# Designing a nanobody against ribosomal protein uS8

The target is small ribosomal subunit protein uS8 from Aliivibrio fischeri.

Target sequence: MSMQDPISDMLTRVRNGQSANKVAVKMPSSKLKVAIAALLKAEGYIADFAVEGDIKPELEITLKYFQAKPVIEQIQRVSRPGLRVYKKNDALPSVMGGLGIAVVSTSKGLMSDRAARKAGLGGEIICYVA

Starting nanobody, numbered sequentially along the chain: EVQLVESGGGVVQPGGSLRLSCAASGFTFSVLFMYWYRQAAGIERELIASIDSGGYIRYVKSVKGRFTISRDNSENTMYLQMNSLRAEDTGLYYCAKFVLVIERGPDPVVRVFDYWGQGTLVTVSS

This is the structural model for those sequences.
């Protein structure tokens, strides 16, 4: 497989799907992709997600729009396989002054920067979402 | 902690049937994905059937119509009923699950656990 960063692929598919006003986007499923989708749904950025598989499991993300505009205005990969980004609790980034979130992978699970600060945890910065 | 215990494998003649079980514990019911994989000697594991948290079931083409996945919610056990078995169904059968735990609230936390059973051997031969 020539795909070097499946998470970047996921975020690009979401971004492109919203730009094309699609109802949903599909991609190969993985544990981390499912966790990101679950957090995005819980944070209100996507409408739903499902995992379906005939031969290889696929993740389907149902995109969310408000007043005909995508709810996700910005979605951006941060940590990459060739350059991982880890931050301690006191160095966690804030996205758009708190109007967005940083998705942080911590020892206690995947959560927003706000949840990580509250829990006293640092971790790998997966992506920004606003 | 989540544990997977597989059973029900054995030796069977072509055309025969077997019922595999996968007992799982420690699930939350918010999001739960469970899978059956099989592995023939010398090749990669292949997904053959799945059931998602909403009860939606999928099968790969080679087993569709012959295998049936089901779940006993009261015991948190998944089953794979295998009918009309063929020699090519021989292999080590694994159950696997992705347990998705969501701590809801103003600051949600998502945890994903990847669990595999030990495998149960199915041999279809004369």
């Amino acid at each position: 497989m020539s795909m070097q960063d499946p998470i970047s692929d996921m975020l690009t598919r979401v971004r492109n799907g919203q730009s094309a006003n699609k109802v949903a986007v599909k991609m190969p499923s993985s544990k981390l992709k499912v966790a990101i989708a679950a957090l995005l749904k819980a944070e209100g950025y996507i409408a739903d997600f499902a995992v379906e598989g005939d031969i290889k499991p696929e993740l389907e993300i149902t995109l969310k729009y408000f007043q005909a505009k995508p709810v996700i205005e910005q979605i951006q990969r941060v940590s990459r396989p060739g350059l991982r980004v880890y931050k301690k609790n006191d160095a966690l980034p804030s996205v758009m002054g708190g109007l967005g979130i940083a998705v942080v992978s911590t020892s206690k699970g995947l959560m927003s920067d706000r949840a990580a600060r509250k829990a006293g945890l640092g971790g790998e910065i997966i992506c920004y979402v606003a | 902690e989540v544990q997977l215990v597989e059973s029900g494998g054995g030796v069977v003649q072509p055309g025969g049937s077997l019922r595999l079980s996968c007992a799982a514990s420690g699930f939350t019911f918010s999001v739960l994905f469970m899978y059956w994989y099989r592995q023939a000697a010398g090749i990669e594991r292949e997904l053959i059937a799945s059931i998602d948290s909403g009860g939606y079931i999928r099968y790969v083409k080679s087993v569709k119509g012959r295998f049936t996945i089901s779940r006993d919610n009261s015991e948190n056990t998944m089953y794979l009923q295998m009918n009309s078995l063929r020699a090519e169904d021989t292999g080590l059968y694994y159950c696997a699950k992705f347990v998705l735990v969501i701590e809801r609230g103003p600051d949600p936390v998502v945890r994903v656990f990847d669990y595999w059973g030990q495998g149960t051997l199915v041999t279809v031969s004369s």

All structures and outcomes here are computed predictions, not measurements.

1. We begin in the binder's CDR3 with Pro108 to Gly and Val109 to Thr. The starting nanobody has no reliable placement on the target, so neither residue has assignable contacts. Predicted affinity decreases relative to this parent sequence. The variant cannot be placed either; glycine may loosen the loop, but that is conjecture.

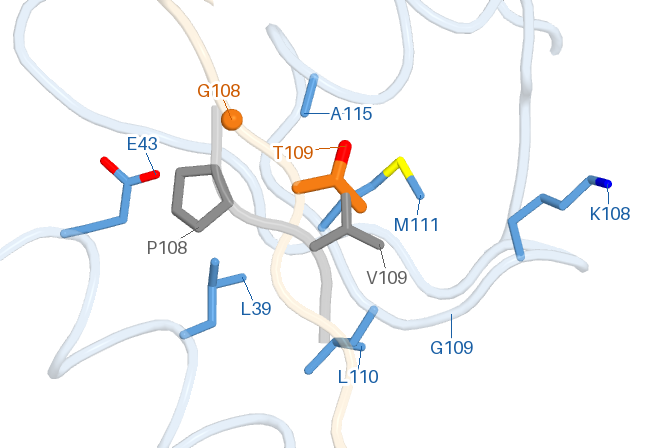
Pro108 to Gly and Val109 to Thr, with old side chains gray, new ones orange, and target residues, including Leu39, Leu110 and Met111, blue. Each close-up shows one of several predicted models, with close polar atoms joined by dashes; the text follows the consensus of the predictions, so the two can differ.

2. Arg111 to Ile removes a positive charge from CDR3, again with no known partner. The target is expected to find this a looser binder. The binding mode stays uncertain, so no contact explains the loss.

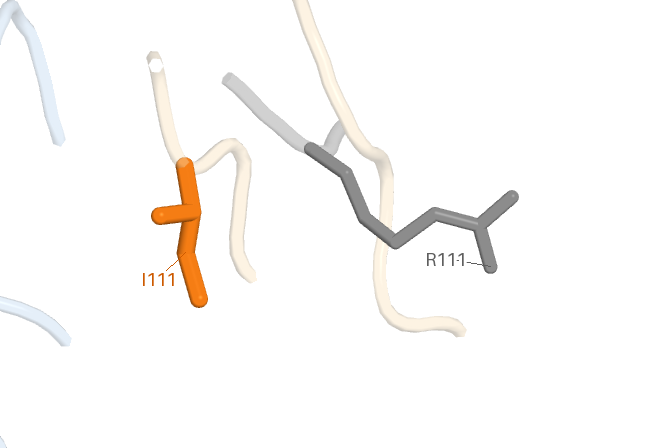
Arg111 to Ile, with the old binder laid onto the new pose and no target residue near enough to draw.

3. Arg58 to Asn in CDR2 and Val109 to Asp in CDR3 make the still unplaced binder more negative. We'd expect weaker binding than the parent sequence's. No dependable pose emerges, and the two effects cannot be separated.

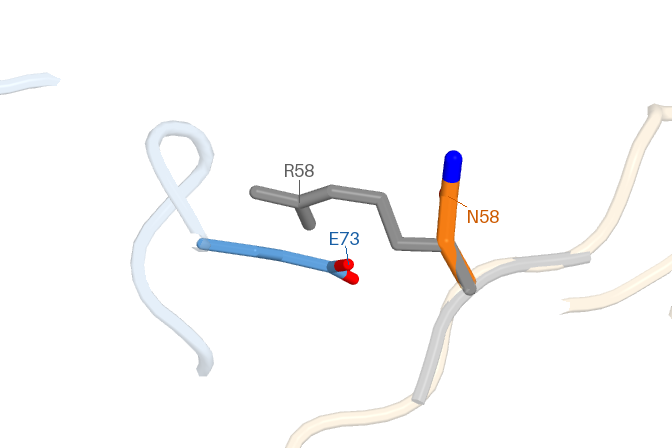
Arg58 to Asn with target Glu73, the old binder laid onto the new pose.

4. Tyr35 to His in CDR1 comes with Val110 to Tyr in CDR3, both at positions whose contacts are undefined. With these installed, the nanobody is predicted to be an inferior binder. The model is too uncertain to say why.

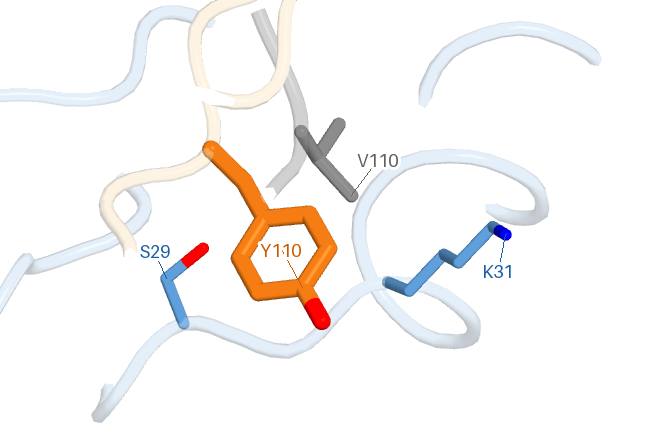
Val110 to Tyr with target Ser29 and Lys31, the old binder laid onto the new pose.

5. Tyr35 to Met and Val112 to Trp remove an aromatic side chain from CDR1 and add one to CDR3, with no old contacts to go by. As a result, computed affinity falls. The pose remains unresolved, and the starting nanobody stays the parent sequence.

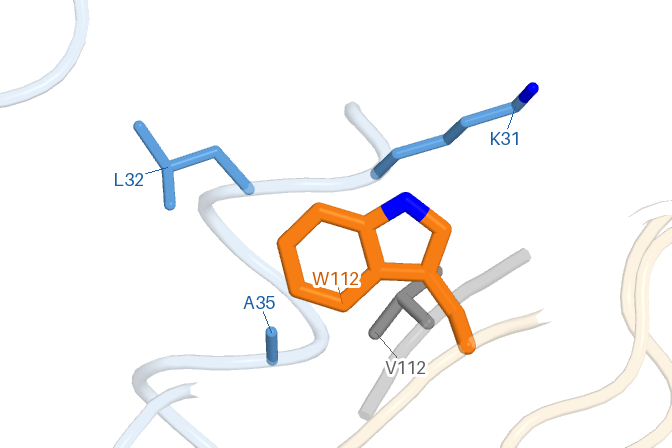
Val112 to Trp with target Lys31, Leu32 and Ala35.

6. Tyr56 to Arg puts a positive charge in CDR2, where the tyrosine has no assignable partner. The predicted strength of binding grows, and this becomes the parent sequence. The nanobody now adopts a credible pose, with Arg56 forming a salt bridge to Glu52 on a target strand. That charge pairing plausibly helps settle its orientation.

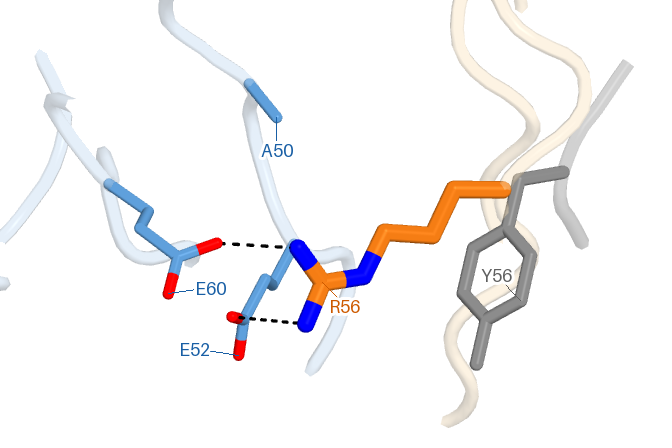
Tyr56 to Arg with target Ala50, Glu52 and Glu60.

7. This trial pairs Arg58 to Asn with Val101 to Ile. Binder Arg58 also makes a salt bridge to target Glu52, while Val101 in CDR3 has no consistent contact. Predicted affinity is roughly maintained, and the parent sequence stays. Asn58 lies against target Gly53 and Asp54, hydrogen bonding to the Gly53 backbone, and Ile101 remains unengaged. The new contacts may offset the lost salt bridge.

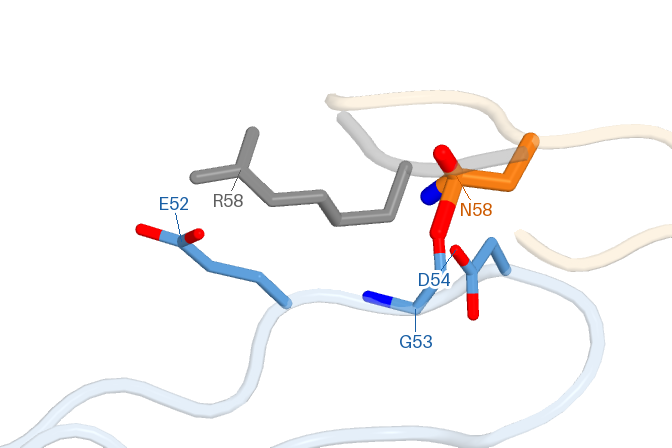
Arg58 to Asn with target Glu52, Gly53 and Asp54.

8. Arg58 to Asn now accompanies Pro108 to Ile. The arginine pairs with target Glu52, and the proline rests on Leu39, Ala42 and Glu43 of a target helix. The target is predicted to find this a slightly looser partner. Asn58 hydrogen bonds to target Asp54, and Ile108 keeps Leu39 and Ala42 but leaves Glu43. Binder Leu100, Pro106 and Arg111 also lose contacts, so a small shift in CDR3 may be responsible.

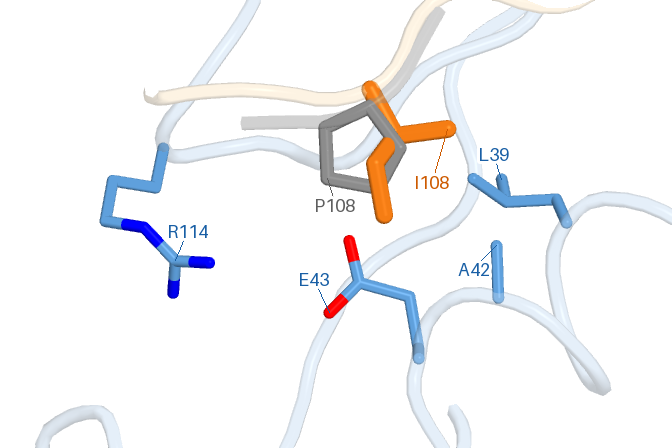
Pro108 to Ile with target Leu39, Ala42, Glu43 and Arg114.

9. Pro108 to Gly and Val110 to Pro both alter residues on that helix. Binder Val110 covers target Ala35, Ala38 and Leu39 and makes a main-chain hydrogen bond with target Leu110. We'd expect binding on par with that of the parent sequence, which is retained. The pose changes: Pro110 takes over the patch Pro108 occupied, and Gly108 only grazes target Arg114 and Lys118. One proline standing in for another may explain the tolerance.

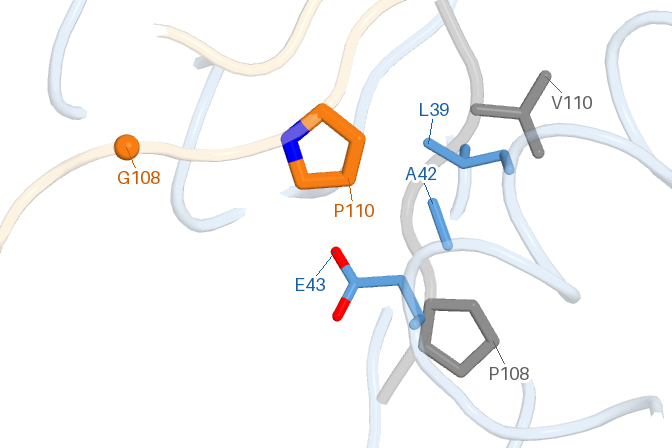
Val110 to Pro and Pro108 to Gly with target Leu39, Ala42 and Glu43, the old binder laid onto the new pose.

10. Next come Ser50 to Val in CDR2 and Phe98 to Asp in CDR3. The serine brushes target Val51 and Gly53, and the phenylalanine lies against target Lys31 and Val34. With both installed, the nanobody is modelled as a far inferior binder. It no longer has a reliable pose. Burying a carboxylate where a ring sat is a likely cost, although the valine could also contribute.

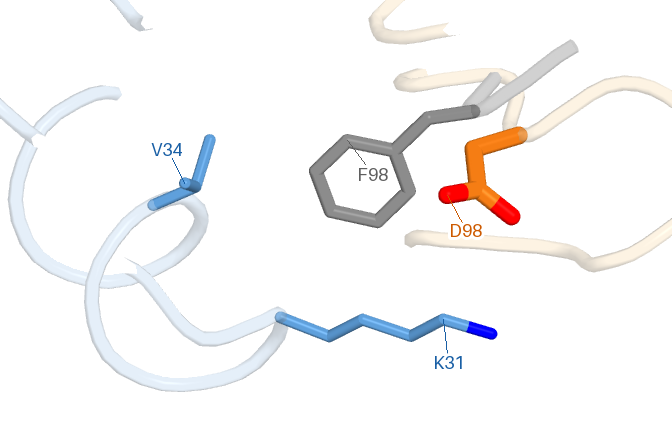
Phe98 to Asp with target Lys31 and Val34.

11. Phe98 to Leu and Pro108 to Ile replace the ring on target Lys31 and Val34 and the proline on target Leu39, Ala42 and Glu43. As a result, predicted affinity increases, and both substitutions are carried forward. Leu98 keeps Lys31, while Ile108 keeps Leu39 and Ala42. Elsewhere, binder Phe33, Leu47 and Asp52 gain packing on target Pro57, Ile55 and Glu52, respectively, suggesting a better seating on the strand and adjoining loop. Ile108 also featured in the slight loss of trial 8, and neither substitution is tested alone.

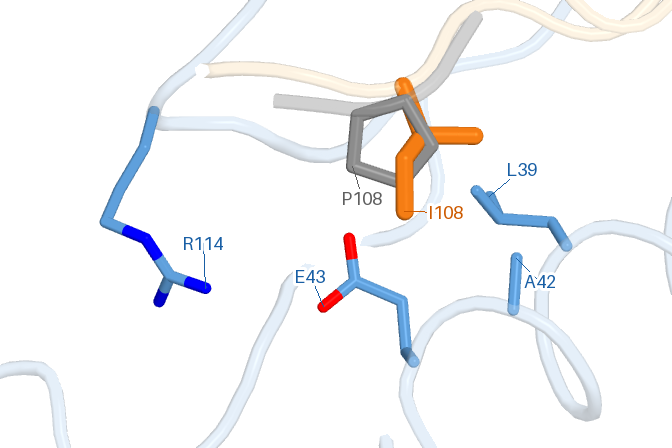
Pro108 to Ile with target Leu39, Ala42, Glu43 and Arg114.

12. In CDR2, Gly54 to Arg joins Arg58 to Asn. The glycine has no persistent contact, and Arg58 now rests on target Asp54. The computed strength of binding grows, giving a new parent sequence. Binder Arg54 lies across target Ala50 and Glu52 and forms salt bridges with Glu52 and Glu60, while Asn58 stays on target Asp54. A long cationic side chain seems well suited to this acidic patch, though the gain belongs to the pair.

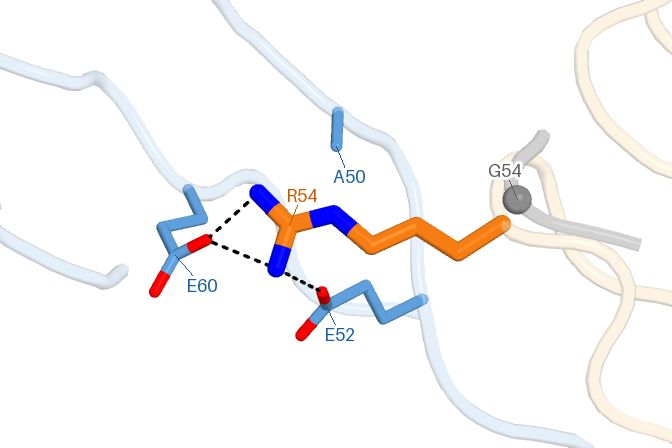
Gly54 to Arg with target Ala50, Glu52 and Glu60.

13. Val112 to Ile adds a methylene to a CDR3 residue that sits against target Lys31, Val34 and Ala35. Predicted affinity decreases sharply relative to the parent sequence. Ile112 loses Ala35, and binder Asp52 gives up its hydrogen bond to target Gly53 and lies close to the like charge of target Glu52. The site appears too snug for isoleucine, with the mismatch spreading across the interface.

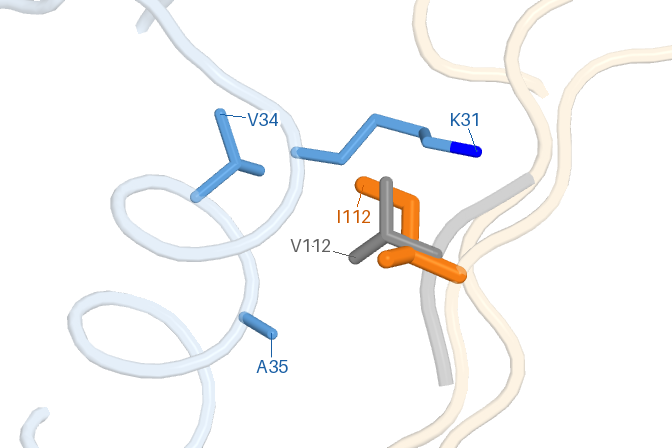
Val112 to Ile with target Lys31, Val34 and Ala35.

14. Asn58 to Arg restores the binder's original residue beside target Asp54. The target is expected to find this a looser partner. Arg58 contacts target Gly53 and Asp54, but binder Leu32, Phe33 and Ser53 lose their packing on target Val51. This isolates a preference for asparagine once Arg54 is present, perhaps because the shorter side chain lets those residues settle onto the strand. Earlier pairings with Asn58 in trials 3, 7 and 8 bring no gain, so the benefit may depend on context.

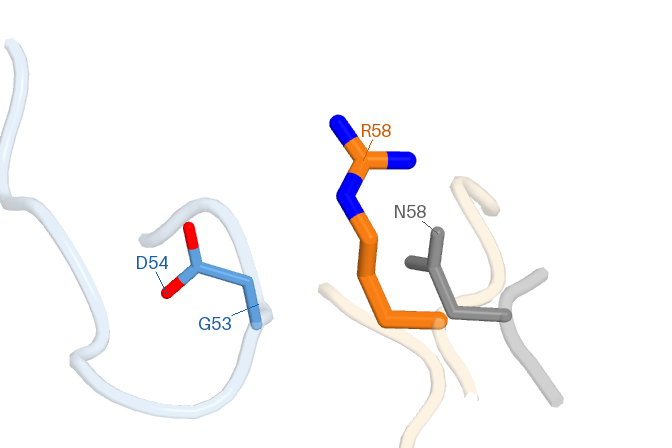
Asn58 to Arg with target Gly53 and Asp54.

15. Phe33 to Lys in CDR1 comes with Arg104 to Asp in CDR3. The ring spans target Val51, Gly53, Asp54 and Pro57, whereas the arginine only skims target Ala42. We'd expect much weaker binding than the parent sequence's. Lys33 makes a salt bridge to target Asp54 and a hydrogen bond to the Gly53 backbone but leaves Pro57, and Asp104 has no stable contact. The polar gains probably fail to repay the lost aromatic packing, though the charge reversal may matter too.

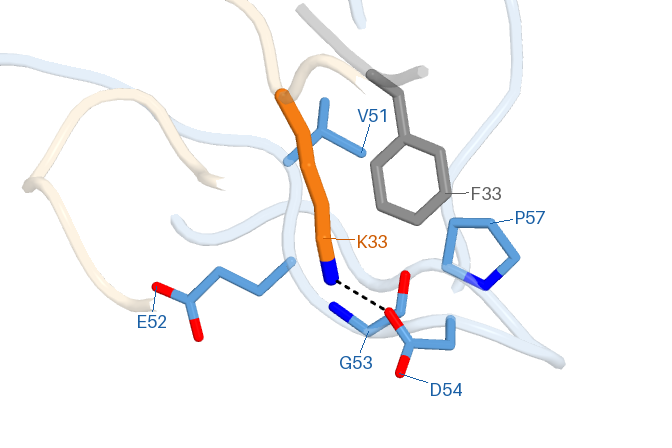
Phe33 to Lys with target Val51, Glu52, Gly53, Asp54 and Pro57.

The best design comes from trial 12 and carries Gly54 to Arg, Tyr56 to Arg, Arg58 to Asn, Phe98 to Leu and Pro108 to Ile. It is predicted to bind far better than the starting nanobody, through an interface modelled with moderate confidence.

Final sequence: EVQLVESGGGVVQPGGSLRLSCAASGFTFSVLFMYWYRQAAGIERELIASIDSRGRINYVKSVKGRFTISRDNSENTMYLQMNSLRAEDTGLYYCAKLVLVIERGPDIVVRVFDYWGQGTLVTVSS

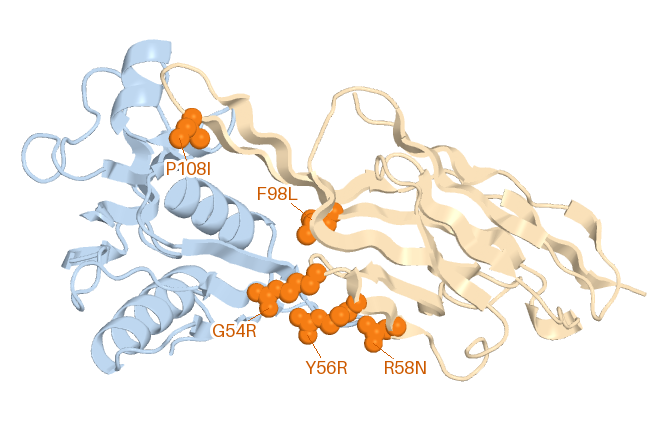
The final complex, with the target pale blue, the binder pale orange and side chains that differ from the start as orange spheres.

The predictions favor a binder that engages both the target's acidic strands and its nonpolar helical face. At the strands, they favor arginine at binder position 56, facing target Glu52, and Arg54 reaching Glu52 and Glu60, accompanied by a compact Asn58. Binder Ser53 adds main-chain hydrogen bonding to target Val51, and an aromatic residue at binder position 33 appears worth keeping over the adjacent loop.

Along the helix, the favored design uses aliphatic side chains: Ile108 on target Leu39 and Ala42, Val110 on Ala35, Ala38 and Leu39, and Val112 on Lys31, Val34 and Ala35. Binder positions 108 and 110 tolerate some rearrangement, but even isoleucine is disfavored at 112. Binder position 98, whose leucine rests on target Val51 in the final model, seems best kept hydrophobic. Charges at binder positions 33 and 98 are probably best avoided, although each is tried only alongside another substitution.